# Mutational analysis of a nanobody against the regulator of nucleoside diphosphate kinase

The surface that the binder covers includes the end of a helix and its following loop, a separate short helical segment, and a strand leading into another loop. It belongs to the regulator of nucleoside diphosphate kinase from Gammaproteobacteria, and the binder is a nanobody (VHH). All structures and outcomes here are computed, and judgments about binding rest on the quality of the predicted interface, without support from experiment.

Target sequence: MSELPFIVVAEEDYNRLTALIERMEGTSDVIDGLEEELSRADLKPSREMPENVVTMNSRVRFLDEDANQEHEMTLVYPHEVGEASDRVSILAPAGAAMLGLGIGDRIEWPMKGRKPIHLKVVGVTRAGA

Starting nanobody: EVKLVESGGGLVQPGGSLRLSCAASGFTISLALMAWYRQTPGKQRDLVADINRSGSPRYGDSVKGRFTISRDNTKNTVYLQMNSLKPEDTAVYYCTALGSGGNINDFAGSSWGQGTQVTVSS

A model of the two together, with the target as the first chain:
């Protein structure tokens, strides 16, 4: 029997995310997947969260090894995106995939009309740090 | 082209009423969680109300009992009836479609309108 990995989620984030996602049942595969991950999450008080794990409002530094170029993106709630180019919503496929990542983890970053780029997490800064 | 257009804002005295509309085009709202947020200068957008695909509403504490959200999937439109308006309700009101619909931006995860100003002033 294969099981999905458990992610570590701050209790405050868990409460806010589940309240949002509960209202969105059946709206998309991204939401259904996120709901599943949260249902198995290891919950910790925000003050006990590991420093190198992506949480809501974390600033994440990525390396595009092919281009030898770093990028920074902040994982945010939908109402926090605004017009900023360095924010990604938890409701977007890329944002949902970021939650719980650590140093060395990789993610495919979507590009409109182009092949996805492959990024490696090289730094994580929690909100307020 | 995915588009949400808010209308119905304006200037009203305390105790007055307004009805906001949010018309969607380029996608159908039938599967989306539809929501109204509001924003004052220098602050983040705050949830006012949402209504899920089955028509079940939810309200922020400050508006509960005074505001009513509804959806009309046949007109592809969401409404916010605002009664007993207070100066604290003054804000730009934004409509959004969460989790579904025509969001083509892989980073935003939602579609947003341009907003409509509501001003409650004596």
């Amino acid at each position: 029997m294969s099981e999905l990995p458990f992610i570590v989620v701050a209790e405050e984030d868990y409460n806010r995310l589940t309240a949002l996602i509960e209202r969105m049942e059946g709206t998309s595969d991204v939401i259904d997947g996120l709901e599943e991950e949260l249902s198995r999450a290891d919950l910790k008080p925000s003050r006990e969260m590991p420093e190198n794990v992506v949480t809501m409002n974390s600033r994440v530094r990525f390396l595009d090894e092919d281009a030898n170029q770093e990028h920074e993106m902040t994982l945010v709630y939908p109402h926090e995106v605004g017009e900023a180019s360095d924010r990604v919503s938890i409701l977007a496929p890329a944002g949902a995939a970021m939650l719980g990542l650590g140093i060395g983890d990789r993610i495919e970053w979507p590009m409109k009309g182009r092949k996805p780029i492959h990024l490696k997490v090289v730094g994580v800064t929690r909100a307020g740090a | 082209e995915v588009k949400l257009v808010e209308s119905g804002g304006g200037l009203v005295q305390p105790g007055g009423s307004l009805r906001l509309s949010c018309a969607a085009s380029g996608f159908t709202i039938s599967l989306a969680l539809m929501a109204w947020y509001r924003q004052t200068p220098g602050k983040q957008r705050d949830l006012v109300a949402d209504i899920n695909r089955s028509g079940s509403p939810r309200y922020g504490d400050s508006v509960k009992g005074r505001f009513t959200i509804s959806r009309d999937n046949t007109k592809n439109t969401v409404y916010l009836q605002m009664n007993s308006l207070k100066p604290e309700d003054t804000a730009v009101y934004y409509c959004t479609a969460l989790g579904s619909g025509g969001n083509i931006n892989d980073f935003a995860g939602s579609s947003w309108g341009q907003g409509t100003q509501v001003t409650v002033s004596s």

Numbering is sequential along each chain and follows no antibody scheme. Each mutant is made from the running best and compared with it.

## CDR2 and CDR3 around the target helices

The first mutant combines Asn52 to Asp in CDR2 with Gly99 to Tyr in CDR3, and it is far inferior by the score. In the starting design, Asn52 rests against target Arg23, while Gly99 grazes target Met24, Thr27 and Leu91. The mutant has no reliably predicted binding geometry. An acid beside an arginine looks reasonable, whereas a ring in place of glycine could crowd the interface, but this pair cannot separate the two effects.

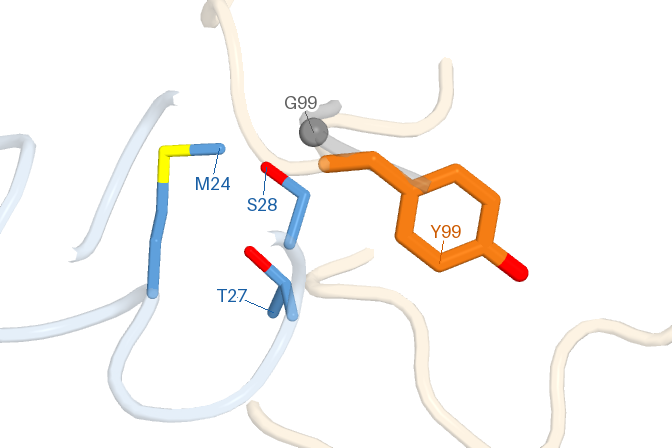
Gly99 to Tyr is overlaid on the earlier pose near target Met24, Thr27 and Ser28, with the old residue gray, the new one orange and the target residues blue. Throughout, dashed lines are the polar contacts of just the one model drawn; the text follows the consensus of the predictions, so the two can differ.

Asn105 to Phe, alone in CDR3, is also far inferior by the score. The asparagine makes only glancing contact with target Lys112, yet the mutant cannot be placed on the target with confidence. Losing so light a contact does not explain the result.

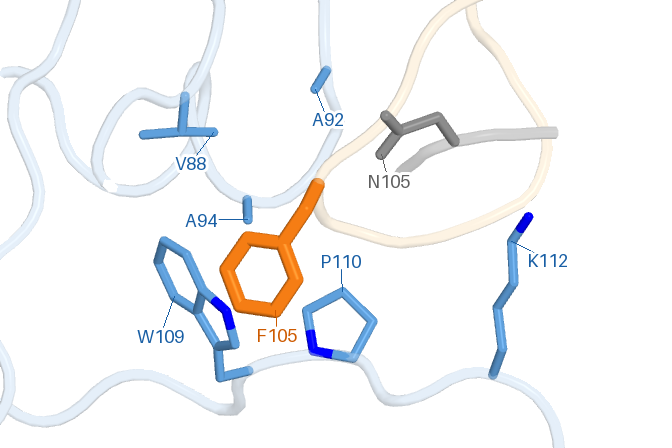
Asn105 to Phe is superimposed on the earlier pose near target Trp109, Pro110 and Lys112.

Pairing Leu98 to Phe with Asn105 to Glu, both in CDR3, gives a mutant greatly inferior to the running best. Leu98 normally sits among target Met24, Pro78 and Leu91, a hydrophobic cluster well suited to an aliphatic side chain. No dependable complex is predicted after the change. The rigid ring may fit this cluster poorly, and any attraction between the new glutamate and target Lys112 is not enough to rescue the pair.

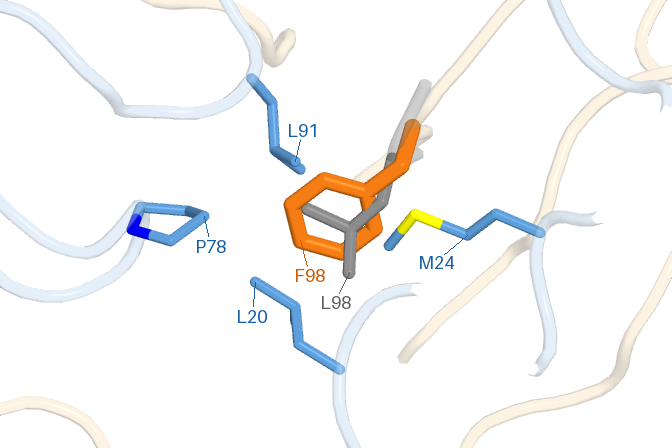
Leu98 to Phe is shown among target Leu20, Met24, Pro78 and Leu91.

The CDR2 mutations Asp50 to Trp, Asn52 to Gln and Pro57 to Asp are together far inferior by the score. All three original residues meet target Arg23: Asp50 forms a salt bridge, Asn52 lies against it and Pro57 brushes it. The mutant's placement is uncertain. Exchanging the arginine's charge partner for a bulky indole is a plausible cause, although that mutation is not tested alone.

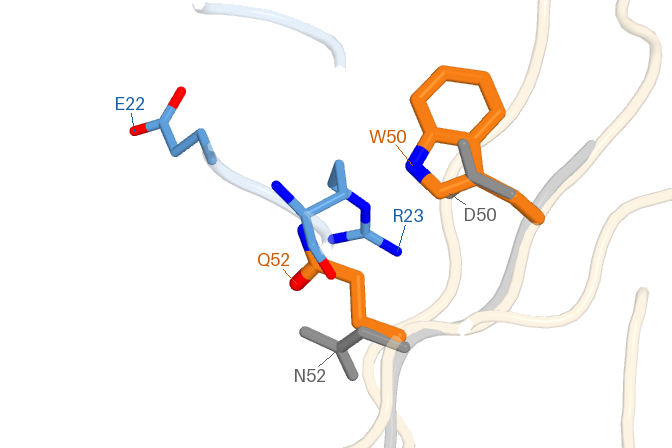
Asp50 to Trp and Asn52 to Gln are overlaid on the earlier pose beside target Glu22 and Arg23.

On its own, Gly99 to Tyr is inferior by the score. The glycine's close approach to target Met24, Thr27 and Leu91 gives way to an unreliable pose, suggesting that there is little room for a side chain. The penalty is smaller than in the first mutant, so Asn52 to Asp probably adds a cost there.

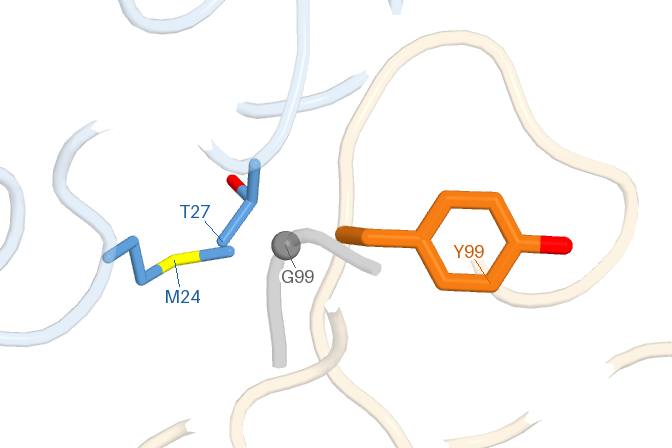
Gly99 to Tyr appears next to target Met24 and Thr27.

Ile104 to Glu in CDR3 is superior by the score and becomes the running best. Neither residue keeps a consistent contact with the target, so the contacts do not account for the gain. A charged side chain may simply suit an exposed loop position better than a hydrophobic one.

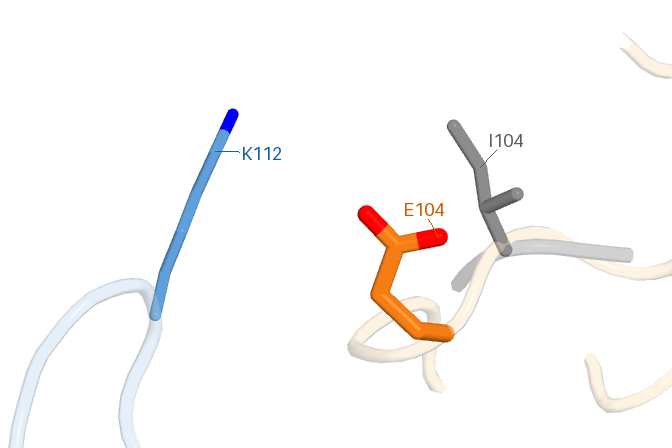
Ile104 to Glu is shown with target Lys112.

With Glu104 carried forward, Asn52 to Gln proves inferior by the score. The longer amide stays against target Arg23 and adds hydrogen bonds to its side chain and backbone. Elsewhere, binder Ser100 gains hydrogen bonds to the backbone of target Thr27, while binder Leu98 loses its contact with target Pro78. The new polar bonds, which must compete with water, may be worth less than the hydrophobic packing given up.

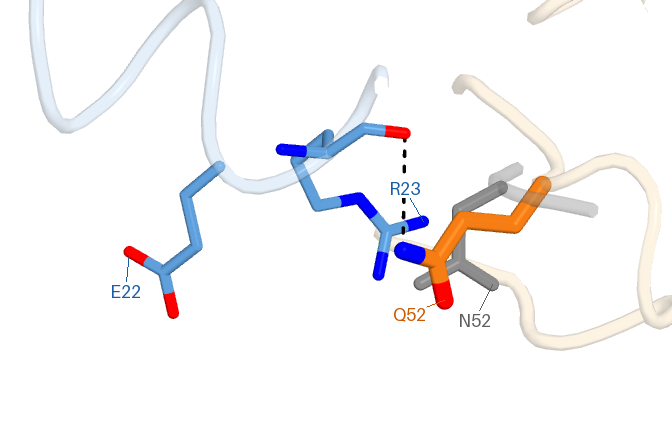
Asn52 to Gln is drawn beside target Glu22 and Arg23.

## The hydrophobic cluster and the target strand

Leu98 to Ile with Ala108 to Val, both in CDR3, is inferior to the running best. Leu98 contacts target Pro78 and Leu91 in that design, whereas isoleucine meets Met24 and Pro78. Val108 leans on target Leu91 and Ala92 but lacks the alanine's backbone hydrogen bond to target Ser89.

The nanobody also moves. Its framework Trp112 gains a hydrogen bond to the backbone of target His79, but its Phe107 loses both the packing against target Val88 and Trp109 and the main-chain bond to Ser89. One or both of the β-branched replacements may be pulling CDR3 off the target strand.

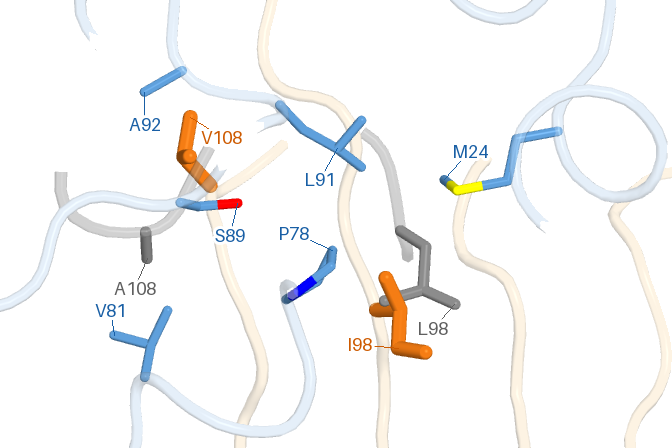
Leu98 to Ile and Ala108 to Val are shown with target Met24, Pro78, Ser89, Leu91 and Ala92.

Combining Leu33 to Val in CDR1 with Phe107 to Leu in CDR3 leaves the design far inferior by the score. Leu33 covers target Arg23 and Met24. Phe107 lies against target Met73, Val88 and Trp109, and its backbone pairs with Ser89. The mutant yields no trustworthy pose, perhaps because hydrophobic side chains shrink at two separate anchors at once.

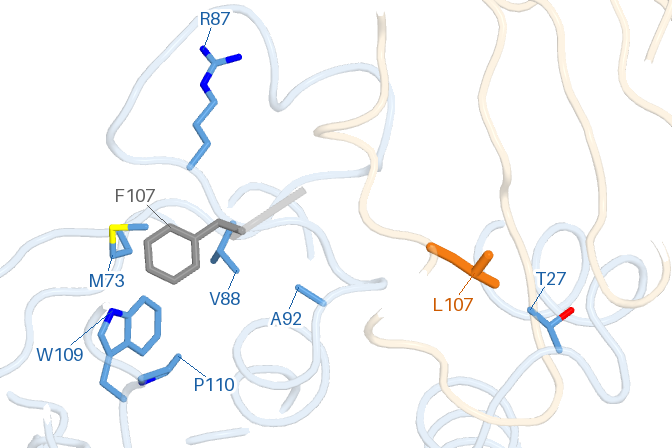
Phe107 to Leu is laid over the earlier pose near target Met73, Val88 and Trp109.

The small CDR3 mutation Gly99 to Ser is far inferior by the score. Glycine skims target Met24, Thr27, Ser28 and Leu91, while serine retains only the light contacts with Met24 and Leu91, and the nanobody changes position. Together with the tyrosine result, this suggests that the site needs either the minimal size of glycine or its backbone freedom.

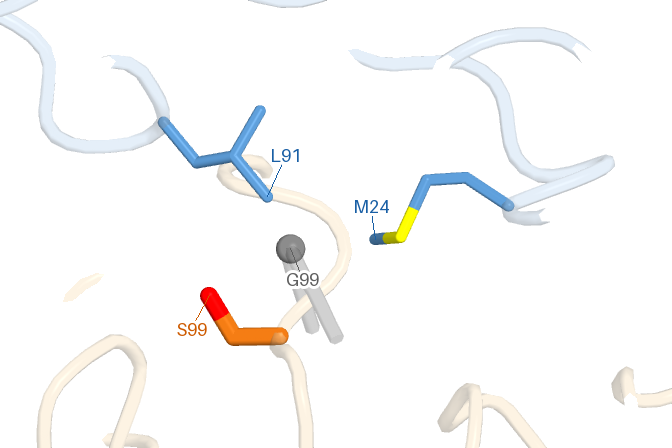
Gly99 to Ser is drawn with target Met24 and Leu91.

A mutant carrying Arg58 to Lys in CDR2 and Leu98 to Asp in CDR3 is greatly inferior by the score. Arg58 lies along target Arg23 despite their like charges, and Leu98 contacts target Pro78 and Leu91. No convincing arrangement emerges for the mutant. Since lysine preserves the charge at position 58, the likelier problem is a carboxylate facing the hydrophobic cluster, though the pair does not establish this.

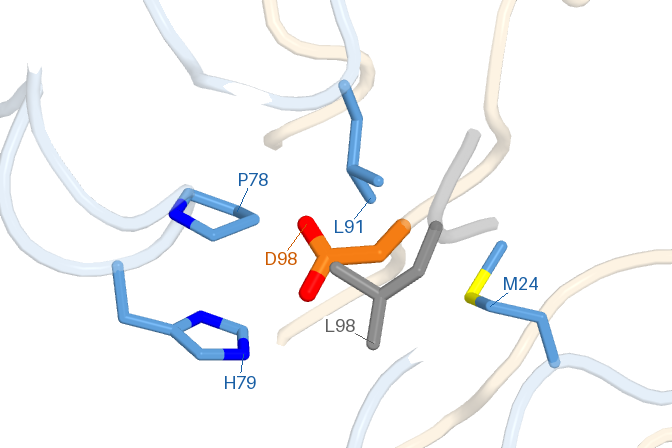
Leu98 to Asp is shown among target Met24, Pro78, His79 and Leu91.

## The CDR loops from rim to core

Arg53 to Lys in CDR2, together with Asn105 to Phe and Ala108 to Ser in CDR3, is superior by the score, and all three mutations are carried forward. Where Arg53 only brushes target Glu25 and Gly26, Lys53 donates a hydrogen bond to the Glu25 backbone. Phe105 extends the asparagine's contact with target Lys112 across Pro110 and Met111, which offer nonpolar surface to a ring. Ser108 keeps the backbone bond to target Ser89, and binder Glu104 now reaches target Pro110.

No single mutation can be credited. Because Asn105 to Phe alone is strongly unfavorable in the starting design, its effect appears to depend on Glu104, on the accompanying mutations, or on both.

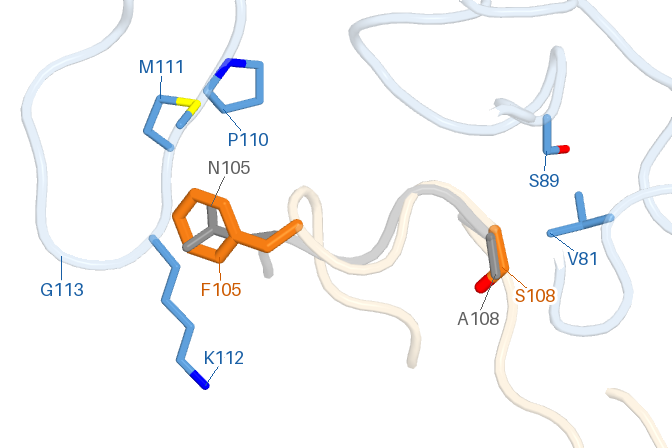
Asn105 to Phe and Ala108 to Ser appear with target Val81, Ser89, Pro110, Met111 and Lys112.

Glu104 to Asp with Gly109 to Trp, both in CDR3, is far inferior to the new running best. Before the change, Glu104 rests on target Pro110 and Gly109 passes close to target Leu91 and Ala92. Afterwards the complex is not reliably predicted. An indole may be too large for the glycine's position, and the shorter acid may also contribute.

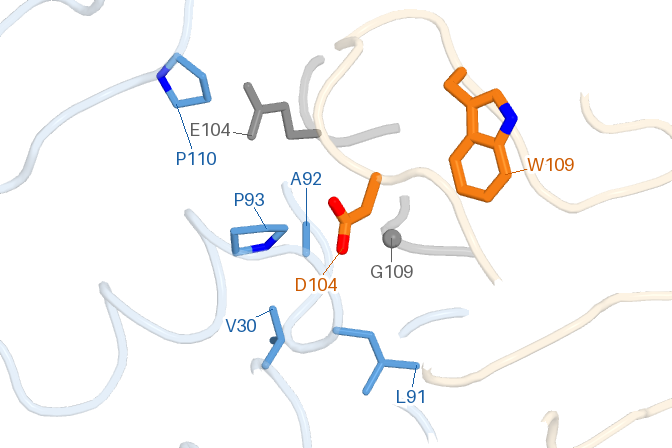
Gly109 to Trp and Glu104 to Asp are overlaid on the earlier pose near target Leu91, Ala92, Pro93 and Pro110.

Ser56 to Met in CDR2, with Leu98 to Val and Phe107 to Leu in CDR3, is far inferior by the score. Position 56 keeps its hydrogen bond to target Arg23, which uses the binder's backbone. Val98 touches target Met24 in place of Pro78 and Leu91. Leu107 retains target Met73, Val88 and the main-chain bond to Ser89, but exchanges Trp109 for Ser85. Since these hydrogen bonds survive, poorer hydrophobic filling is the likely explanation.

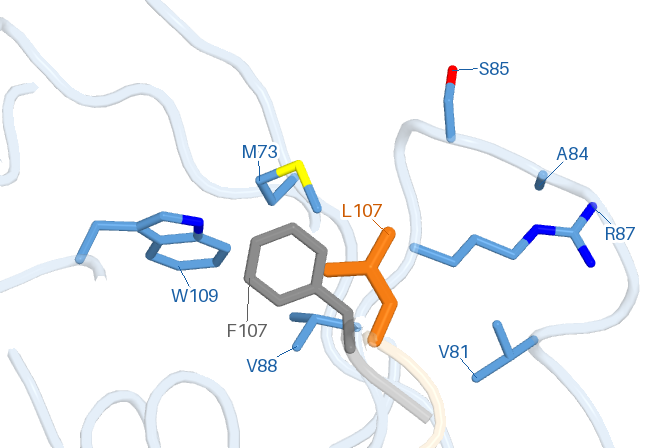
Phe107 to Leu is shown with target Met73, Ser85, Val88 and Trp109.

Tested alone, Leu98 to Phe is far inferior by the score. The leucine's fit against target Pro78 and Leu91 is replaced by an uncertain pose. Hydrophobicity is therefore not sufficient at this position, and the cluster appears to select for size and shape as well.

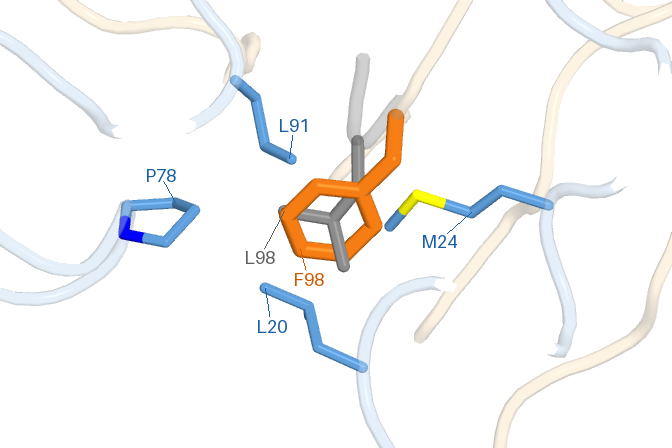
Leu98 to Phe is drawn with target Leu20, Met24, Pro78 and Leu91.

In CDR1, Leu31 to Lys with Ala32 to Tyr is superior by the score and becomes the running best. Leu31 bonds to target Thr27 through its own backbone, whereas Lys31 forms a hydrogen bond to the backbone of that threonine. Ala32 has no persistent partner, but Tyr32 settles against Thr27, and binder Leu98 regains contact with target Met24. The pair plausibly covers this target loop more fully, although the share of each mutation is unknown.

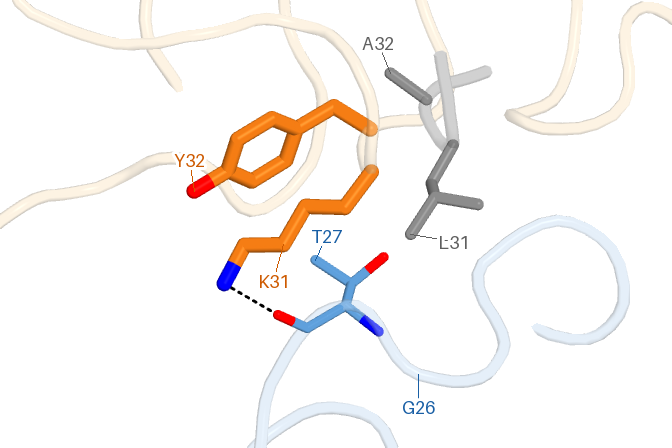
Leu31 to Lys and Ala32 to Tyr are shown beside target Gly26 and Thr27.

Ser108 to His in CDR3 is about level by the score, so the running best keeps serine. Histidine preserves the backbone bond to target Ser89, lies against target Val81 and forms a hydrogen bond to the backbone of target Gly82. The added contacts bring no clear benefit, possibly because burying a polar ring offsets them.

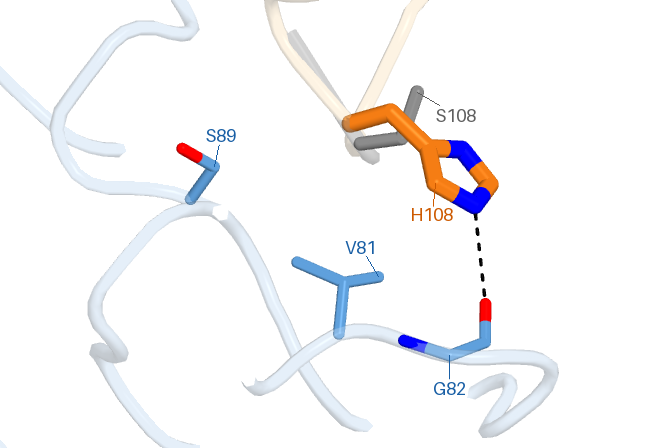
Ser108 to His appears with target Val81, Gly82 and Ser89.

## The whole interface

The best design overall carries Leu31 to Lys, Ala32 to Tyr, Arg53 to Lys, Ile104 to Glu, Asn105 to Phe and Ala108 to Ser. It is far superior to the starting design by the score, and its interface is predicted with confidence.

Final nanobody: EVKLVESGGGLVQPGGSLRLSCAASGFTISKYLMAWYRQTPGKQRDLVADINKSGSPRYGDSVKGRFTISRDNTKNTVYLQMNSLKPEDTAVYYCTALGSGGNEFDFSGSSWGQGTQVTVSS

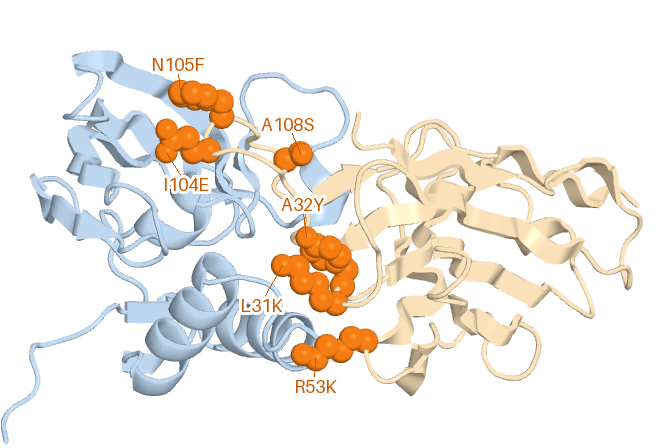
The final complex is shown with the target pale blue, the binder pale orange and the side chains that differ from the start as orange spheres.

The predictions favor a binder that keeps Leu98 in the cluster of target Met24, Pro78 and Leu91, and an aromatic Phe107 against target Met73 and Val88. The backbones of binder positions 107 and 108 hold target Ser89, an arrangement compatible with alanine, serine or histidine at 108. Around target Arg23, the favored design offers an acidic Asp50, packing from Leu33, Asn52 and Arg58, and a backbone bond from Ser56. Its framework Tyr37 and Trp112 cover target His79, and its Gln44 meets target Glu80, although these positions are untested.

The predicted gains come from the rim. Lysines at binder positions 31 and 53 bond to the backbone of the target loop at Thr27 and Glu25, Tyr32 adds a ring against Thr27, and glutamate is preferred to isoleucine at binder position 104. Binder Phe105 is supported only in combination, and its packing is not among the final interface's steady contacts.

The predictions disfavor adding a side chain at binder Gly99, lengthening Asn52 or putting a ring at position 98. On the weaker evidence of combined mutations, they also disfavor β-branched or charged residues at 98, smaller side chains at 33 and 107, valine at 108 and tryptophan at 50 or 109. Overall, they favor new peripheral contacts that leave the hydrophobic core and the backbone pairing with the target strand intact.